# Shaping a minibinder for a RimI-like acetylase

The starting design is a helical minibinder of 67 residues with no reliably predicted resting place on its target, a ribosomal protein S18 acetylase RimI-like enzyme from Paenibacillus. Every structure and binding outcome here is computed, and none is measured.

Target sequence: MPETINIRPAESADLPFLWEMLFASMYTPEGEPPLSRDILARPEISKYLDDWGKEGDMAFIAVSSEGERLGSVTLRLFDPEHSGYGYVDENTPELGMAILPEHRGKGIGTLLMQRAFEELHAAGIPSVSLSVDPRNRAMKLYERFGFTEVGMSGTSITMKAQVHRSGISESRGTNT

Starting design: MKKMKNMSSSERKIYKAYLEIKATILRTLMRIAYEKWKASGGKNKKLENKYLDFYFELMEVRGELAQ

Modelled complex:
């Protein structure tokens, strides 16, 4: 790591940043118009952070040595009536991750994923899911953590990983 | 949401063809509404809401196609 990056639990003061990261996480295919920020007010998207602090909600912030917020990871449980795009079942939280564009390519995603898996393991949660566009470069990161395709939702694939699988949580630090 | 699981093979094929046409139309309408919104200086809430409505309707159709 070229600089010290700390991963800490999110606090209530971080909630505006989590909303910013939710917007940043949205993929827009080439040739389609960019999304308005007003999409965050639509229930299809706002459900990922609405009433943050429900049972099972977890979030972590990547911060620089100077306290600058660099990125985040969130985990939330959904149910079949109001499922997320990466929904698997009611016992598998959906992971959301985003890193500010100017801070990508520095191993922050690996650190955020490691922290999320550590906390899922400590909480006794056996699996985690996500939704990702298959053209997203993050696919390699997710595959290193044991995510495999289990379905599709629109143009995105749903991926799932086992939290306790040997070799998923052990990357010996960053090498990407 | 249609009950595609209860359709015959031929009914499902016809329904998917309908959905593909609908997706093409929605994509076009979304682009048109977006361009009108952009031309208004990005301040017309009605055009913005229409463009976002088309976006979510398109995502719903794409989700049905993936069944």
């Amino acid at each position: 790591m070229p600089e010290t990056i700390n991963i800490r639990p999110a606090e209530s003061a971080d909630l505006p940043f989590l909303w910013e990261m939710l917007f940043a996480s949205m993929y827009t295919p080439e040739g389609e118009p960019p999304l308005s920020r007003d999409i965050l007010a639509r229930p299809e998207i706002s459900k990922y952070l609405d009433d943050w602090g429900k049972e099972g909600d977890m979030a972590f912030i990547a911060v620089s040595s100077e306290g600058e917020r660099l990125g985040s990871v969130t985990l939330r449980l959904f149910d079949p009536e109001h499922s997320g795009y990466g929904y698997v079942d009611e016992n598998t939280p959906e992971l959301g991750m985003a890193i500010l564009p100017e801070h990508r390519g520095k191993g922050i995603g690996t650190l955020l994923m490691q922290r999320a898996f550590e906390e899922l393991h400590a909480a006794g949660i056996p699996s985690v899911s996500l939704s990702v566009d298959p053209r997203n470069r993050a696919m390699k990161l997710y595959e290193r953590f044991g995510f495999t395709e289990v379905g599709m939702s629109g143009t995105s694939i749903t991926m799932k990983a086992q939290v306790h699988r040997s070799g998923i949580s052990e990357s010996r630090g960053t090498n990407t | 949401m249609k009950k595609m699981k209860n359709m015959s093979s031929s009914e499902r094929k016809i329904y998917k063809a309908y959905l593909e046409i609908k997706a093409t139309i929605l994509r076009t309408l979304m682009r048109i509404a977006y361009e009108k919104w952009k031309a208004s200086g990005g301040k017309n809430k009605k055009l913005e809401n229409k463009y976002l409505d088309f976006y979510f309707e398109l995502m719903e159709v794409r989700g049905e196609l993936a069944q």

Each trial mutates the parent sequence, meaning the best design so far, and is compared with it. Residues belong to the binder unless they are identified as the target's.

## The surfaces of helices 2 and 3

Trial 1. Would phenylalanine in place of Tyr34, lysine in place of Glu48 and tryptophan in place of Phe56 be a step backward?

Prediction: Yes, binding worsens. Helix 2 loses a hydroxyl, while helix 3 takes a reversed charge and a larger ring. Neither design docks reliably, so contacts cannot explain the loss.

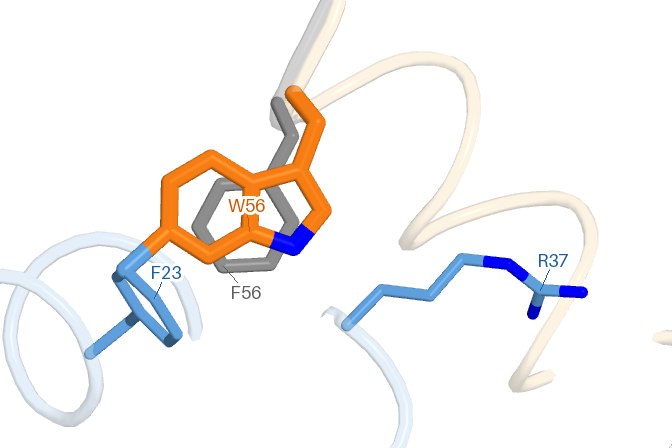
Tryptophan in place of Phe56 near target Phe23 and Arg37, with the old binder laid onto the new pose, the old side chain gray, the new one orange and target residues blue. Here and below, any dashes link polar atoms that lie close in one sampled model; the text goes by what most predictions agree on, which may be fewer bonds.

Trial 2. Which binds more strongly, the parent sequence or a variant with alanine in place of Ile21, serine in place of Thr24 and isoleucine in place of Leu52?

Prediction: Neither; they look equivalent. Trimming two side chains on helix 2 and reshaping one on helix 3 leaves the placement uncertain. The parent sequence stays.

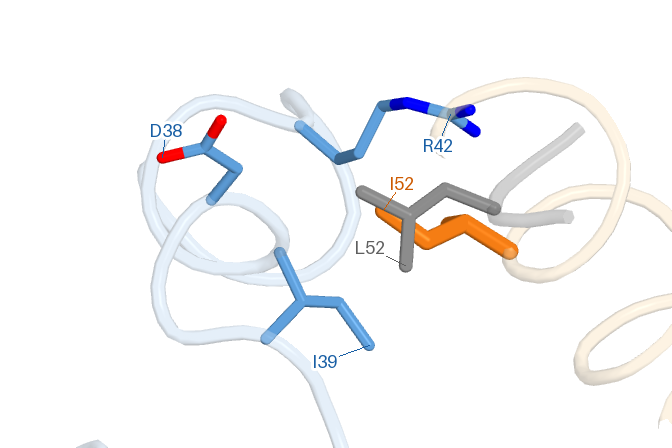
Isoleucine in place of Leu52, with target Asp38, Ile39 and Arg42.

Trial 3. Does combining tryptophan in place of Tyr34, glutamate in place of Asp53 and isoleucine in place of Tyr55 raise binding?

Prediction: It doesn't; it lowers it. A ring grows on helix 2, while helix 3 gets a longer acid and loses a ring. With no dependable pose, the cause is unclear.

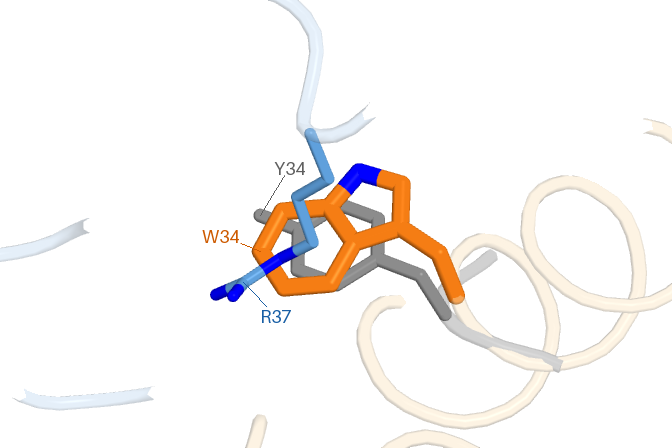
Tryptophan in place of Tyr34 near target Arg37, with the old binder overlaid on the new pose.

Trial 4. Say we put valine in place of Glu48, serine in place of Asp53 and lysine in place of Arg62. Gain, loss or no real change in binding?

Prediction: Loss. Helix 3 sheds two negative charges and exchanges one basic residue for another, but there is no trustworthy interface in which to trace the effect.

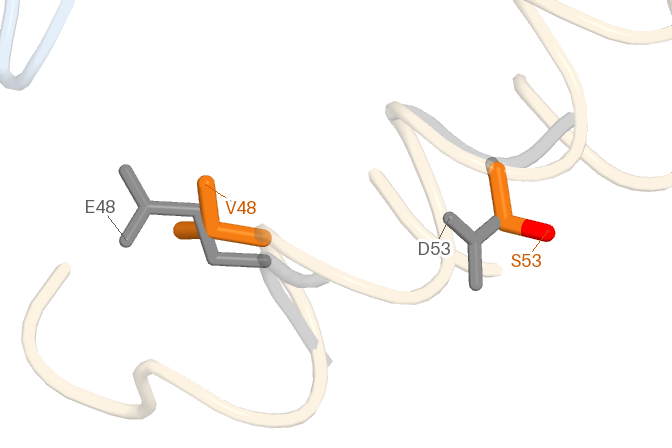
Valine in place of Glu48 and serine in place of Asp53, with the binders overlaid and no target residue close enough to draw.

Trial 5. Does binding rise with tryptophan in place of Asp53?

Prediction: No, it falls. This lone mutation suggests that a bulky ring suits this helix 3 position less well than a small acid, although neither pose is firm enough to show why.

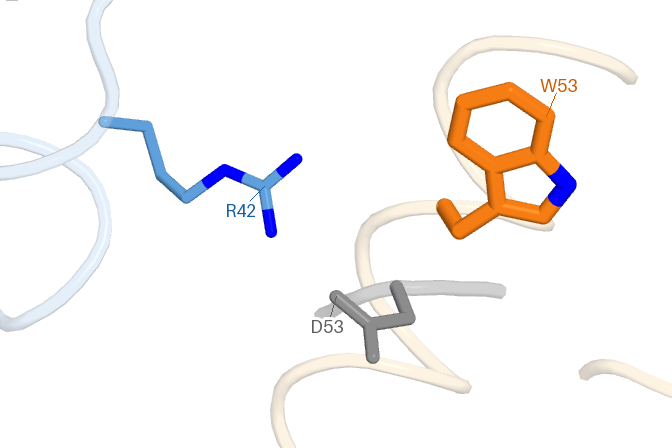
Tryptophan in place of Asp53, with target Arg42.

Trial 6. True or false: a variant with alanine in place of Asn49, lysine in place of Phe56 and serine in place of Gly63 binds less tightly than the parent sequence?

Prediction: True, it binds less tightly. Trading a ring for a charge may remove useful nonpolar surface from helix 3, but the mutations come together and the docking remains unresolved.

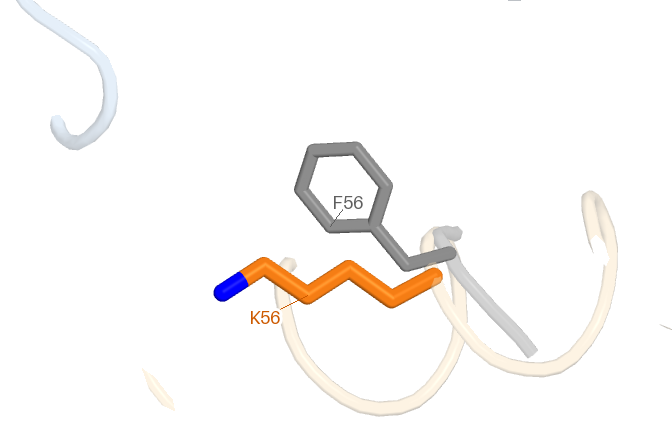
Lysine in place of Phe56, with the binders superimposed and no target residue in drawing range.

Trial 7. Would aspartate in place of Thr28, tryptophan in place of Met30 and glycine in place of Ala33 set the binder back?

Prediction: No, it is more like standing still. Added charge, bulk and flexibility on helix 2 produce no definite pose, and the mutations are dropped.

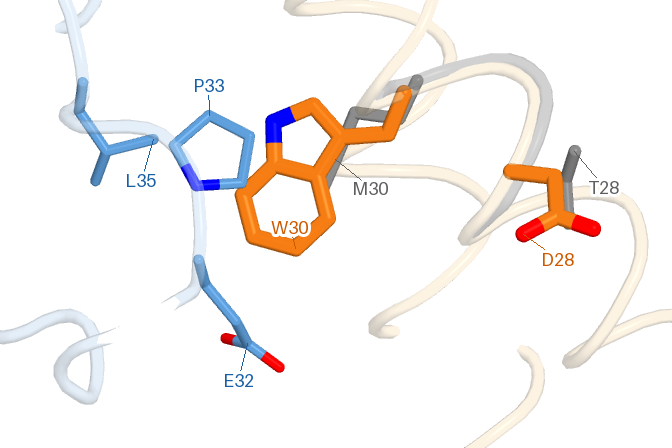
Tryptophan in place of Met30 and aspartate in place of Thr28, with target Glu32, Pro33 and Leu35.

Trial 8. Rank a variant with tyrosine in place of Phe56, serine in place of Gly63 and valine in place of Ala66 against the parent sequence: which binds more strongly?

Prediction: The parent sequence, which is still the starting design. All three helix 3 residues grow a little, but there are no reliable contacts to account for the decline.

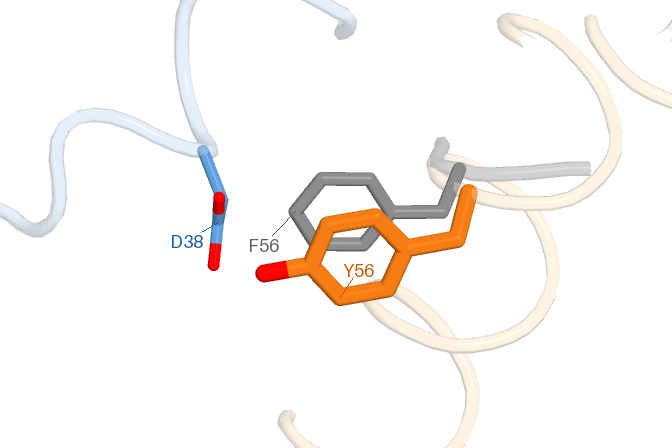
Tyrosine in place of Phe56 near target Asp38, with the old binder laid onto the new pose.

Trial 9. Does isoleucine in place of Arg31 raise binding?

Prediction: It does. The previously unsettled binder now takes a well-defined pose, with Ile31 on helix 2 resting against target Pro33. The nonpolar ring of this loop proline plausibly suits a compact hydrocarbon better than a long, charged arginine. Ile31 joins the parent sequence.

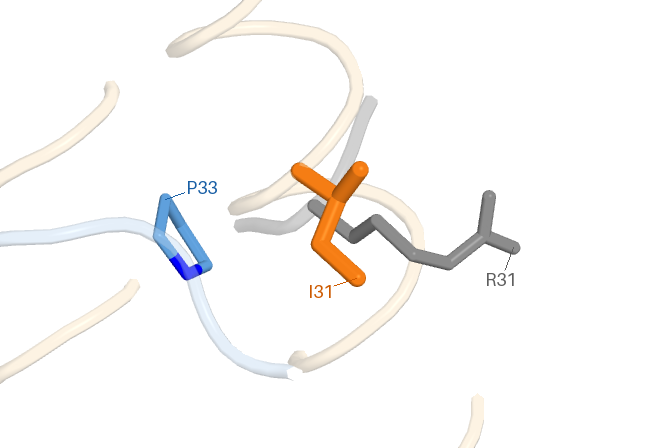
Isoleucine in place of Arg31, with target Pro33.

## Around the target's Ser36 and Asp38

Trial 10. Suppose helix 3 receives isoleucine in place of Lys45, tyrosine in place of Glu48 and phenylalanine in place of Leu52. Gain, loss or no real change?

Prediction: Loss. In the parent sequence, Lys45 forms a salt bridge with target Asp38, Glu48 hydrogen-bonds to target Ser36, and Leu52 nestles against target Asp38, Ile39 and Arg42. The variant no longer docks convincingly. Lost polar partners or crowding by the new rings could be responsible.

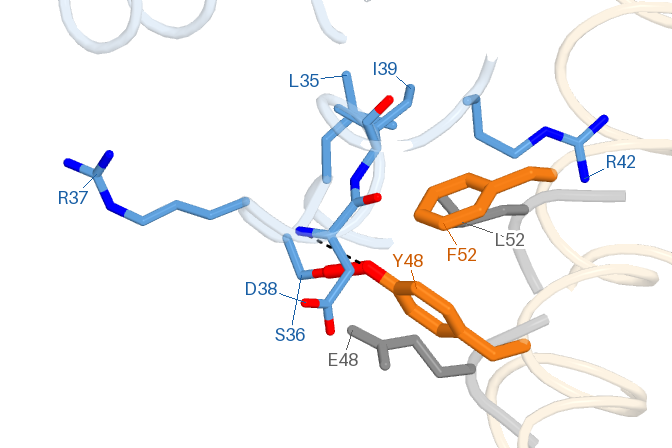
Phenylalanine in place of Leu52 and tyrosine in place of Glu48, with target residues including Ser36, Asp38, Ile39 and Arg42.

Trial 11. Does binding go up with proline in place of Glu48?

Prediction: No, it falls. Glu48 lies against the similarly charged target Asp38, but it also supplies the hydrogen bond to target Ser36. Proline cannot provide that side-chain bond and tends to distort helices, either of which might explain why the pose becomes uncertain. Glu48 stays.

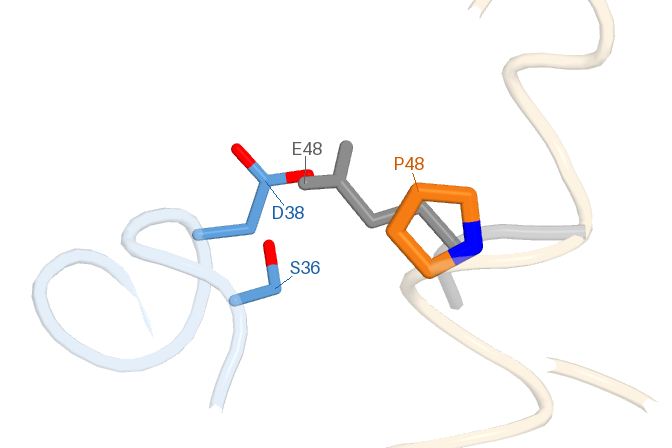
Proline in place of Glu48, with target Ser36 and Asp38.

Trial 12. True or false: with phenylalanine in place of Met30, aspartate in place of Glu48 and arginine in place of Gly63, the binder holds less tightly?

Prediction: False; it binds far more tightly. On helix 2, Met30 lies against target Glu32, whereas Phe30 meets target Pro33, and aromatic rings often pair well with proline. Asp48 keeps the hydrogen bond to target Ser36 and remains close to the negative charge of target Asp38.

Position 63 only grazes the target, at its Gly154 and Thr155 before and its Ser153 and Gly154 after. Elsewhere, Tyr51 comes to rest on target Ser36. A closer fit along the target loop is a plausible explanation, but no single mutation can take the credit. All three are carried forward.

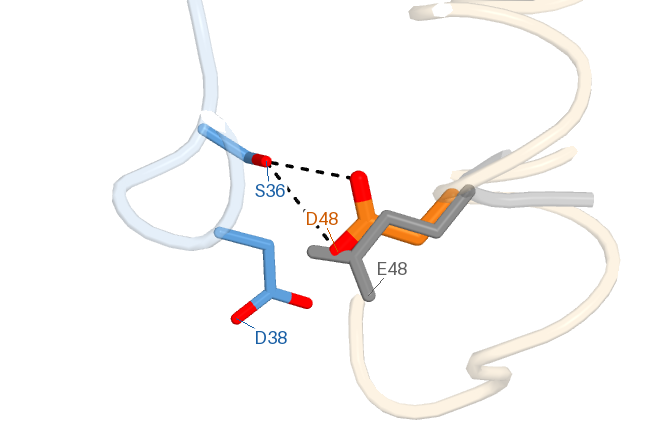
Aspartate in place of Glu48, with target Ser36 and Asp38.

## Along the helices and toward their ends

Trial 13. Would isoleucine in place of Lys36, serine in place of Asn49 and serine in place of Ala66 be a step backward?

Prediction: No, a step forward. On helix 3, Asn49 merely brushes target Arg42, while Ser49 hydrogen-bonds to it through both backbone and side chain. Ala66 skims target Met152 and Gly154, while Ser66 sits against that glycine and hydrogen-bonds to its backbone. Small hydroxyl groups seem well matched to both sites.

Position 36 on helix 2 has no lasting contact in either design. Elsewhere, Phe30 gains packing with target Leu35, and Met59 with target Tyr85. The three mutations enter the parent sequence together, their separate contributions unknown.

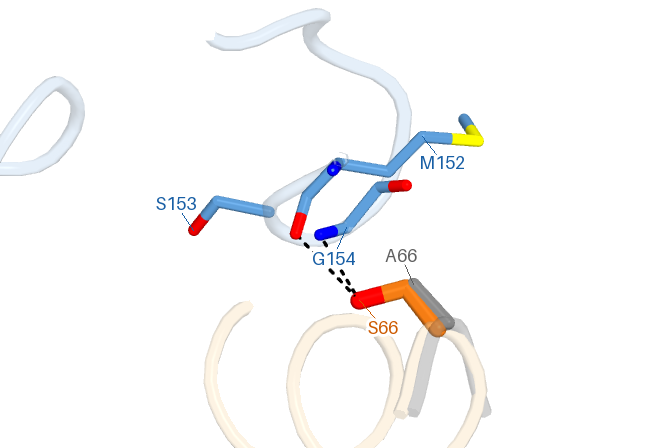
Serine in place of Ala66, with target Met152, Ser153 and Gly154.

Trial 14. Which binds more strongly, the parent sequence or a variant with glutamine in place of Glu11, lysine in place of Glu35 and alanine in place of Ser40?

Prediction: Neither; they come out about level. None of these helix 2 positions engages the target consistently, before or after, which may be why the more positive charge matters little. The mutations are not kept.

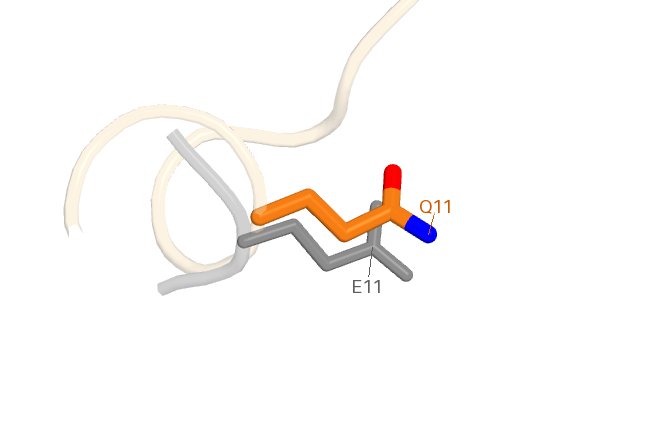
Glutamine in place of Glu11, with no target residue near enough to show.

Trial 15. Does lysine in place of Arg12 raise binding?

Prediction: It doesn't; binding is flat. The exchange preserves a positive charge early in helix 2, where neither side chain makes sustained contact with the target. Arg12 stays.

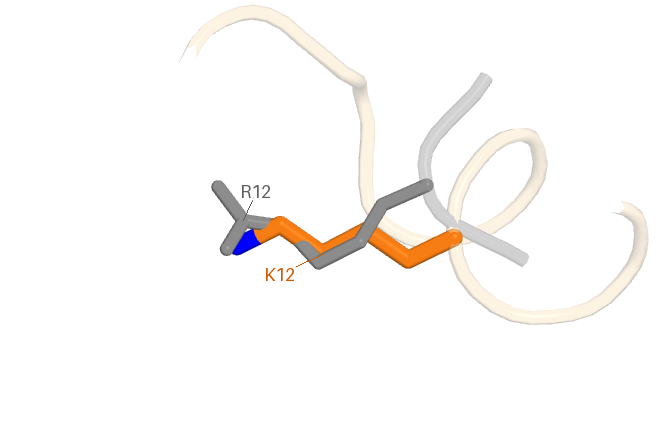
Lysine in place of Arg12, with no target residue in drawing range.

Trial 16. Say we engineer threonine in place of Val61. Gain, loss or no real change?

Prediction: No real change. Threonine keeps valine's branched shape while introducing a hydroxyl, and neither finds a steady target partner from this spot on helix 3. Val61 is retained.

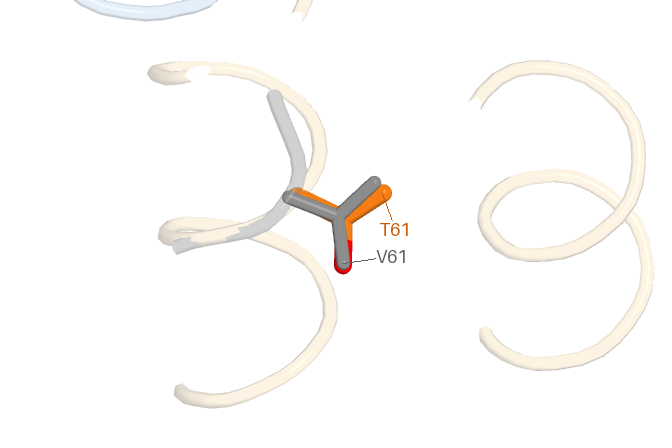
Threonine in place of Val61, with no target residue close enough to draw.

Trial 17. Does binding rise with isoleucine in place of Tyr51, valine in place of Phe56 and tryptophan in place of Met59?

Prediction: No, it falls sharply. In the parent sequence, Tyr51 hydrogen-bonds to the backbone of target Pro34 and Ser36. Phe56 spreads over target Ile39, Arg42, Glu44 and Ile45, and Met59 leans on target Tyr85.

The variant has no dependable pose. Isoleucine lacks tyrosine's hydroxyl, valine covers less surface than phenylalanine, and tryptophan may be too bulky. Any of these changes to helix 3 could contribute, and none is kept.

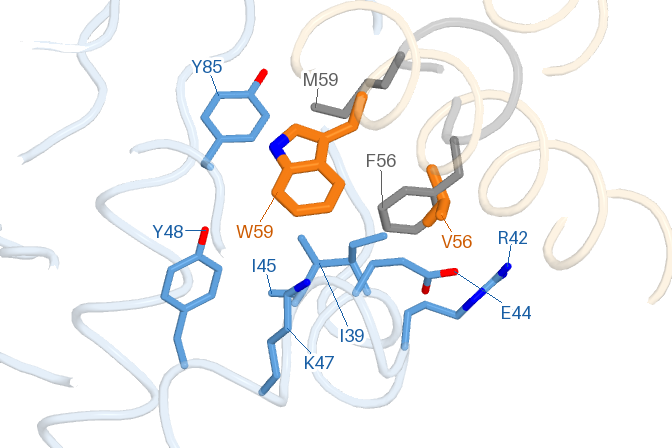
Valine in place of Phe56 and tryptophan in place of Met59, with target residues including Ile39, Arg42, Glu44, Ile45 and Tyr85.

## The whole interface

The best design comes from trial 13. It carries Phe30, Ile31, Ile36, Asp48, Ser49, Arg63 and Ser66, and it is predicted to bind far better than the starting design, in a confidently modelled pose.

Final design: MKKMKNMSSSERKIYKAYLEIKATILRTLFIIAYEIWKASGGKNKKLDSKYLDFYFELMEVRRELSQ

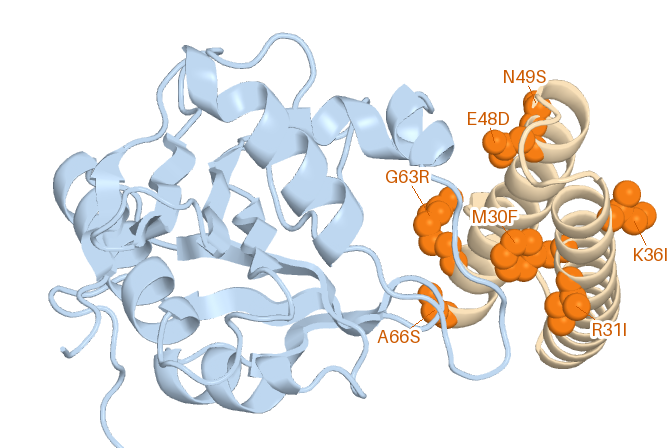
The final complex, with the target pale blue, the binder pale orange and the side chains that differ from the start as orange spheres.

On helix 2, the predictions favor nonpolar and aromatic side chains along the target's proline-rich loop. Phe30, Ile31 and Tyr34 gather around target Pro33, and Trp37 meets target Ser36. Ile31 is the only mutation whose benefit is seen in isolation. Beside this patch, Arg27 and, from helix 3, Arg62 form salt bridges with target Glu32.

On helix 3, the predictions favor a hydrophobic core with polar anchors. Leu52, Tyr55 and Phe56 cluster on target Ile39, Met59 meets target Tyr85, and Tyr51 hydrogen-bonds to the target loop's backbone. Short polar side chains complete the fit: Asp48 at target Ser36, Ser49 and Asp53 at target Arg42, and Ser66 at target Gly154.

The modelled results argue against arginine at position 31, proline at 48 and, at least in the starting design, tryptophan at 53. They also disfavor the combinations that put rings at 48 and 52, or that strip the rings from 51 and 56 while enlarging 59. Mutations confined to positions off the interface are expected to offer little.